We started from a 75-residue minibinder set against bacterial peptide deformylase, the enzyme that removes the formyl group from newly made proteins.

Target sequence: MSILEVRKFPDPILSEHATEVRKIDGRIAGLLNSMVDTMYVARGIGLAAPQVGVLERALVVDTDPDNRGRKLIKIINPVIVEASGEISYEEGCLSIVNFTAEVERAQRVLVRGWSVDQKEIEIEAENLEAVCLQHEIDHLEGKLLTDHISRLKREMYRKRLKRGFKANGAPAGDGSPRI

Starting design: PDLDDLPDAELDRLLEEYLARVDRLDREDPNFNPYDPDLFFDDFERFLKEQGYSDDNIREFLRGFRDEPGSYFNL

Structure prediction before any mutation:
């Protein structure tokens, strides 16, 4: 298992549609496990395959970061088949650095998809878990958190990235003078 | 008007005026650093106040740009 690179906005892969997984095998199972490890190391509670450079319909969610694995969801070809209620939540995203937005989501969802064991699964989720699943499914549709905000906020975020990259573009080296 | 509901023409005017302000400050103030995100949004806040937007509208608008790491979940 390896830690994958998390792709960052404005990487164009984040705005592309993911394709259906046609074969559930060791390759997709390995991908999902690497995504879980990547999610935990990055301290996220969700991750979709496009965020690690793979345009396939697969995602992971774990809304209990203090008890890793207890609420872990790994799902392939997810579809929201029922949605009800409304909830507003202040969302961050691993692919959209240093930014949050209040987004309105369905409070409850029923998600259907497939497990790594090639079994159809159903997930009834509410509140934070429902918000997470909707957020990750958006990634599979090429939709980002920035698609849920006003045009002015979106333009200001783009301006911050350009200016921040110029001022903070070099990676932090060790910074020490060489002896 | 609400910063999140500006008509496109007013938004375009606001952005053009702000970018001209940034260019002027970059030329005229040796301590101004438009490439520091915090200083950039501090100046943007001052600009919006000068344009007549309320403190509450500005604060709500800028909230998501300035949240502390760890105060929110990365979904």

Every structure and binding outcome here was a computed prediction, with no experiment behind it.

The binder's three helices gathered around the target helix running from R151 to R163, covering L152 and M156 with nonpolar side chains. Its third helix also met the target backbone at T100. From there its tail reached into the active-site cleft, where binder L75 sat among target I45, V131, C132 and H135. This design was our first baseline.

## Mutant 1: R63M+F65I

Binder R63 had formed a salt bridge with target E90, while binder F65 lay against target F99, K153, M156 and Y157. With R63M+F65I, predicted binding was greatly reduced.

The binder could no longer be placed with confidence, so there were no new contacts to read. Losing both a charge pair and a broad aromatic surface was a plausible cause, though their shares could not be separated.

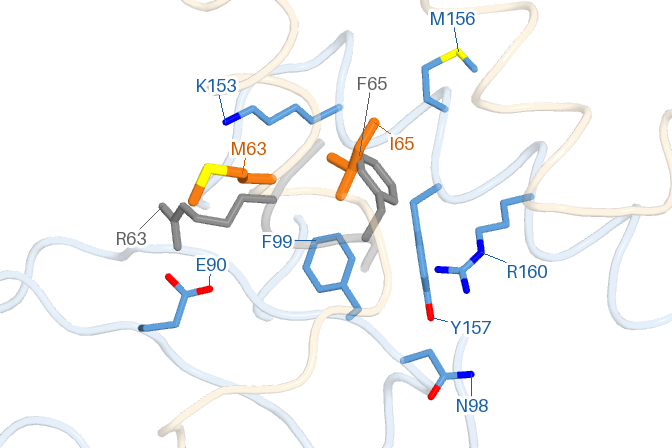
F65I and R63M near target E90, F99, M156 and Y157, with old side chains gray, new ones orange and target residues blue. Here and below, any dashes link polar atoms that lie close in one sampled model; the description keeps to bonds found in a majority of the models.

## Mutant 2: L19F+G64S

Binder L19 had touched target K159, and binder G64 shared a backbone hydrogen bond with target T100. L19F+G64S was predicted to strengthen binding and became the baseline.

F19 spread across target M156, K159 and R163. S64 kept the backbone bond, touched target F99, and added hydrogen bonds to target K153 and the T100 backbone. The larger ring, the new hydroxyl or both could have helped.

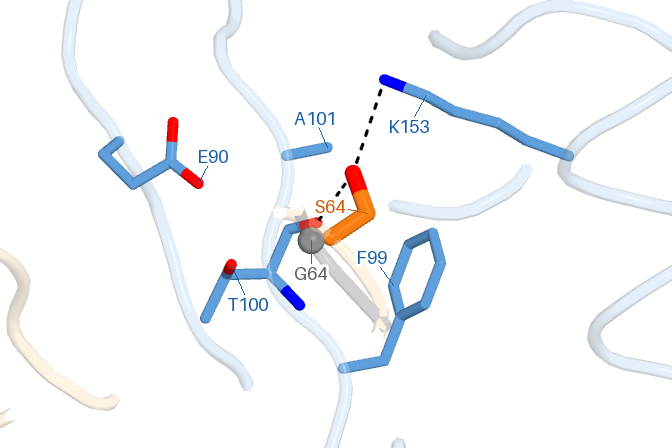
G64S beside target F99, T100 and K153.

## Mutant 3: D67P

In this baseline, binder D67, in the loop after the third helix, had no lasting contact with the target. D67P was predicted to stabilize the complex greatly, and it was carried forward.

The proline rested on target N98 and T100, and farther away, binder V22 and P34 picked up target F165. Proline restricts the backbone, so it may have steadied the path into the tail. Removing a negative charge that had started out near target E90 may also have helped.

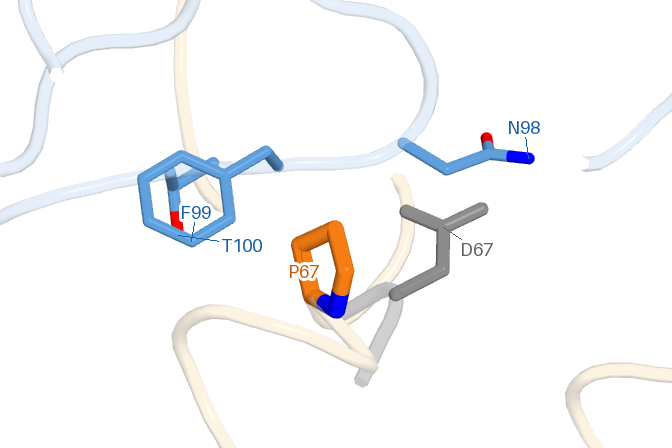
D67P alongside target N98, F99 and T100.

## Mutant 4: F61G+F73R

Binder F61 had leaned on target L152 and K153, and binder F73 on target I45 and L128. Predicted binding was reduced by F61G+F73R, so the baseline stood.

G61 only grazed its old partners. R73 kept target I45 and a backbone bond to target G92 but lost L128. Glycine may have loosened the third helix, and a charged side chain probably suited the cleft's nonpolar edge poorly.

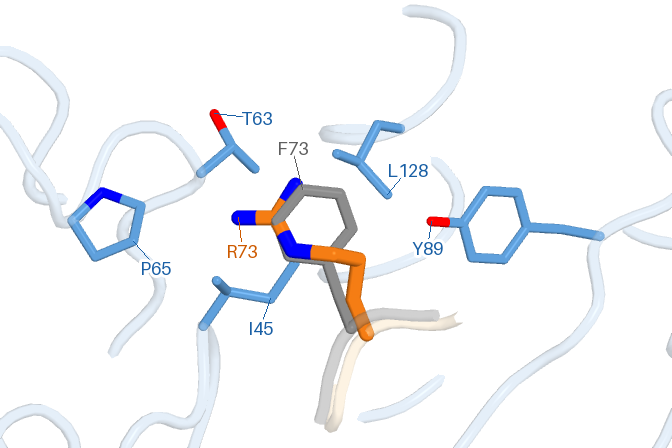
F73R with target I45, Y89 and L128.

## Mutant 5: L14V

Binder L14, on the first helix, had only brushed target L152. L14V left predicted binding essentially unchanged and was not kept.

The shorter valine made no consistent target contact, which suggested that the leucine's light touch had been worth little.

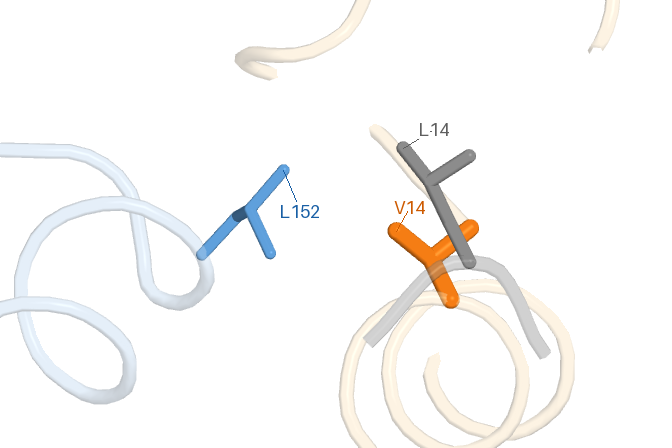
L14V near target L152.

## Mutant 6: L3F+F19L

Binder L3, in the opening loop, had touched target L152, while binder F19 spanned target M156, K159 and R163. L3F+F19L was predicted to weaken binding sharply.

F3 still met target L152, but L19 reached only K159. Binder V22 also lost target F165, and binder D23 lost a salt bridge to target R163. This fitted the idea that the ring at position 19 braced that end of the helix, although added bulk at position 3 could have contributed.

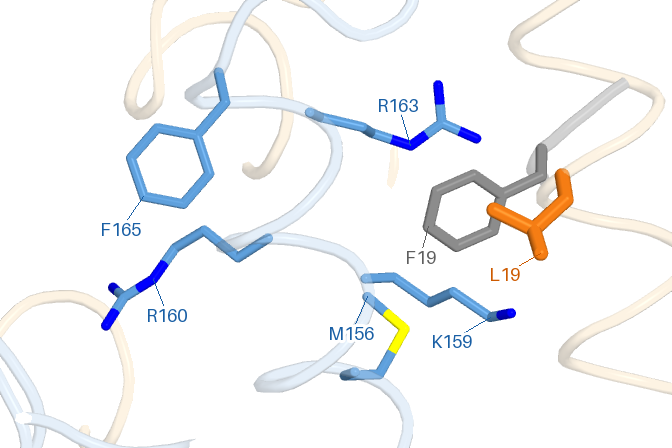
F19L facing target M156, K159 and R163.

## Mutant 7: L11S+F61V

Binder L11 had lain against target R151 and L152, and binder F61 against target L152 and K153. Predicted binding was improved with L11S+F61V, and both edits joined the baseline.

S11 retained only target L152, and V61 only target K153. Binder L15 gained target M156, while binder D8 traded its salt bridge with target R151 for simple contact. These changes did not readily explain the gain, but they showed that position 61 could do without a ring.

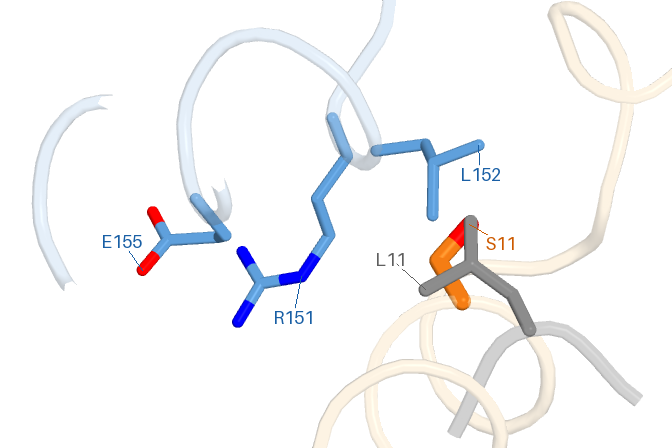
L11S next to target R151, L152 and E155.

## Mutant 8: F41D+L75V

Binder F41, on the second helix, had rested on target R160. Binder L75 filled the pocket lined by target I45, E91, V131, C132 and H135. F41D+L75V was predicted to destabilize the complex.

D41 formed a salt bridge with target R160, while V75 lost target V131 and a backbone bond to target G46. Valine was probably too short for the pocket, and an exposed charge pair may have been a poor exchange for an aromatic ring.

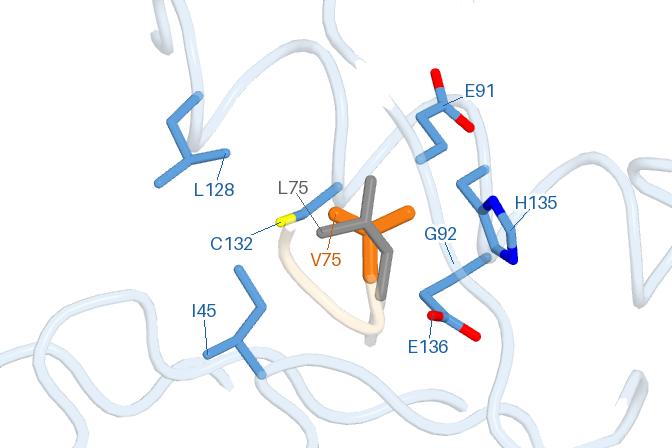
L75V among target I45, E91, C132 and H135.

## Mutant 9: F19Q+N74M

Binder F19 had covered target M156, K159 and R163. In the tail, binder N74 touched target G92, C93 and L94 and hydrogen-bonded to the C93 backbone. With F19Q+N74M, predicted binding was reduced.

Q19 made only a hydrogen bond to target K159, and binder V22 and D23 again lost their partners. M74 added contact with target G44 but gave up the bond to C93. Either the missing ring or the missing amide at position 74 could have accounted for the decline.

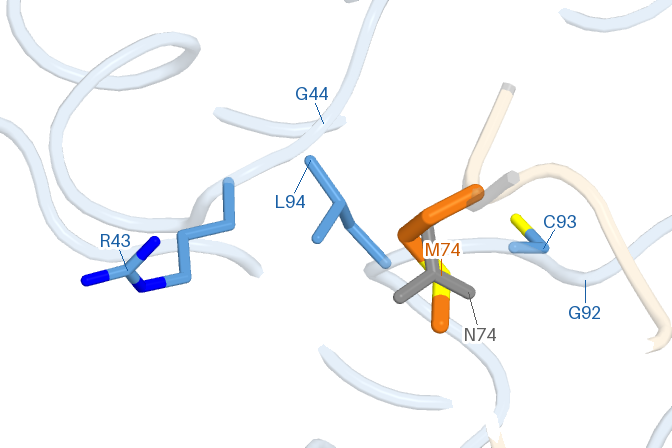
N74M beside target G44, G92, C93 and L94.

## Mutant 10: S64N

Binder S64 had nestled against target F99 and K153, with hydrogen bonds to target T100 and K153. S64N was predicted to weaken binding.

Asparagine kept all those interactions, so the local contacts offered no explanation. Its extra size may have nudged the binder, since in the tail N74 lost its contact with target G92.

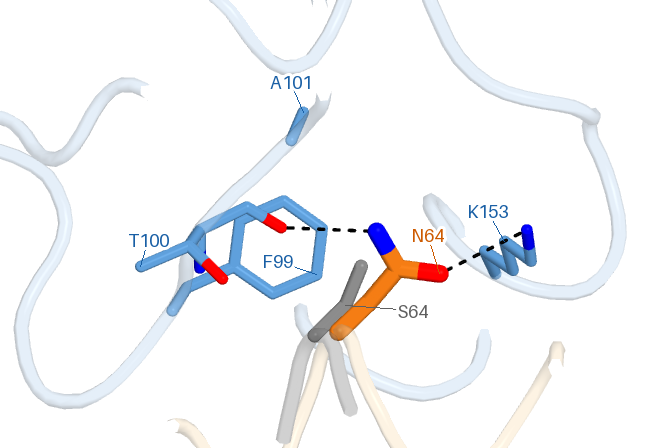
S64N with target F99, T100 and K153.

## Mutant 11: Y72F

Binder Y72, in the tail, had lain over target G92 and T100. Predicted binding was about the same after Y72F, and the baseline kept its tyrosine.

Phenylalanine touched the same residues, implying that the ring did the work and the hydroxyl added little.

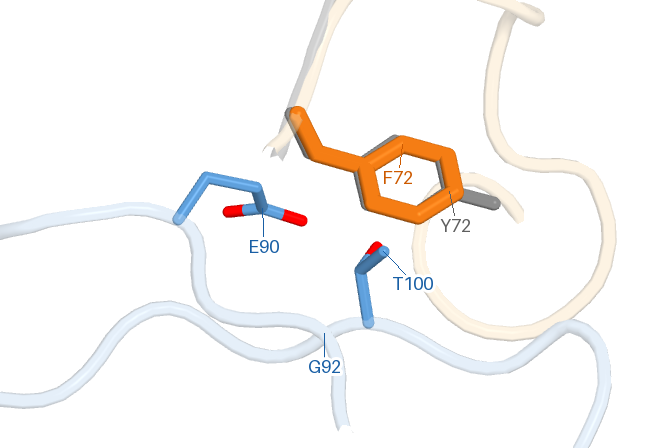
Y72F near target E90, G92 and T100.

## Mutant 12: Y35L+S64F

Binder Y35, in the loop before the second helix, had touched target G164, F165 and P177, while binder S64 hydrogen-bonded to target T100 and K153. Together, Y35L+S64F reduced predicted binding.

L35 held on to target F165 alone. F64 reached target I149 but lost the serine's hydrogen bonds, including the one between backbones. Like asparagine, it may have been too large here, though the smaller loop contact could also have mattered.

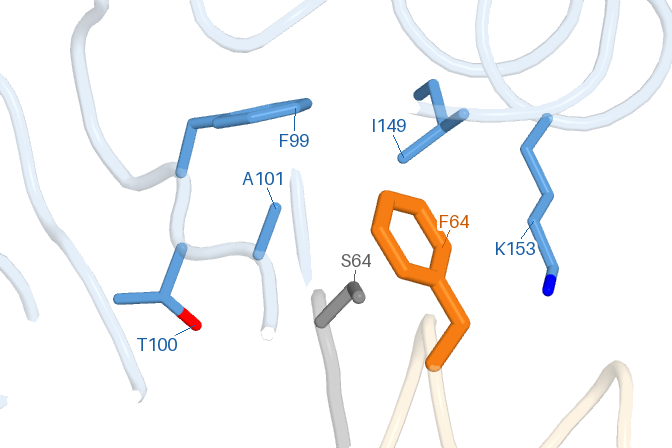
S64F among target F99, T100, I149 and K153.

## Mutant 13: V22Y+D23W

On the first helix, binder V22 had touched target F165, and binder D23 had paired with target R163. V22Y+D23W was predicted to destabilize the complex severely.

Y22 merely skimmed target R163, and W23 found no stable partner. Binder F19 also lost target M156, and binder P34 lost target F165. The bulky rings apparently disturbed the neighboring fit, and the salt bridge was gone as well.

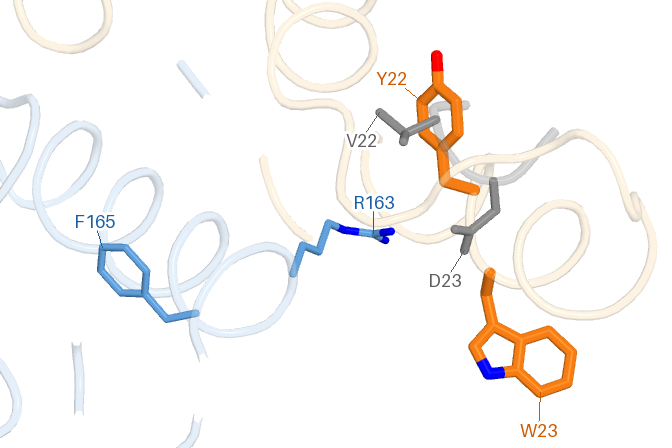
V22Y and D23W by target R163 and F165.

## Mutant 14: L39Q

Binder L39, on the second helix, had made no persistent contact with the target. L39Q produced no appreciable change in predicted binding and was not adopted.

Glutamine stayed out of the interface too, which probably explained why a polar side chain was tolerated.

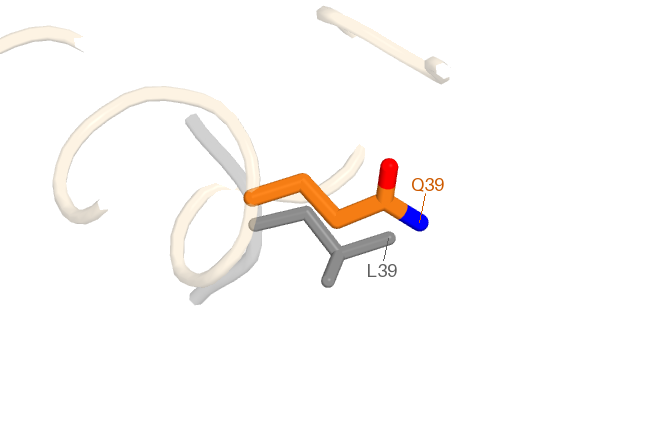
L39Q, with no target residue near enough to be drawn.

## Mutant 15: F19E+F65M

Binder F19 had stretched over target M156, K159 and R163, and binder F65 over target F99, K153, M156 and Y157. Predicted binding was greatly reduced by F19E+F65M.

E19 made salt bridges to target K159 and R163 but lost M156, and binder V22 and D23 once more lost their partners. M65 kept the phenylalanine's neighbors and added a backbone hydrogen bond to target R160. Matching charges seemed a poor substitute for the ring at position 19, although the flexible methionine may have shared the blame.

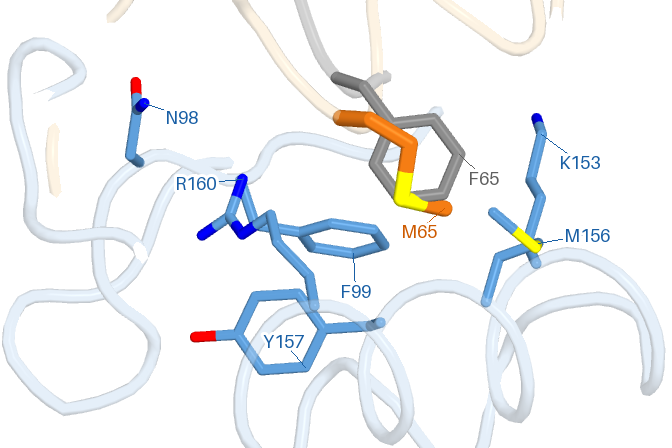
F65M against target F99, K153, M156 and Y157.

## The best design and its lessons

The best design carried L11S+L19F+F61V+G64S+D67P. Its predicted binding was greatly improved over the start, and its interface was modelled with confidence.

Final sequence: PDLDDLPDAESDRLLEEYFARVDRLDREDPNFNPYDPDLFFDDFERFLKEQGYSDDNIREVLRSFRPEPGSYFNL

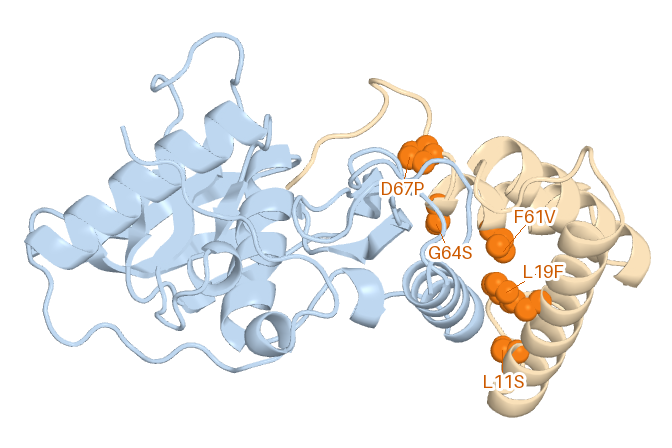
The whole final complex, with the target pale blue, the binder pale orange and side chains that differ from the start as orange spheres.

So what did this target want? Along its R151 to R163 helix, the predictions favored nonpolar cover, with binder F19 and F65 both reaching target M156, binder V22 on target F165, and binder D23 paired with target R163. Near target T100, they favored a small serine at binder position 64 and a proline at 67, the only edit shown to help on its own. In the cleft, they favored a binder tail with rings at 72 and 73, asparagine at 74 and leucine at 75, though the evidence for the last three came from paired edits.

Binder positions 14 and 39 tolerated the changes tried, and 11 and 61 did well with serine and valine. The predictions argued against enlarging position 64, crowding 22 and 23 with aromatics, or exchanging interface rings for charges. Even on a target helix rich in lysine and arginine, the mutants that traded a ring for salt bridges were predicted to bind more weakly.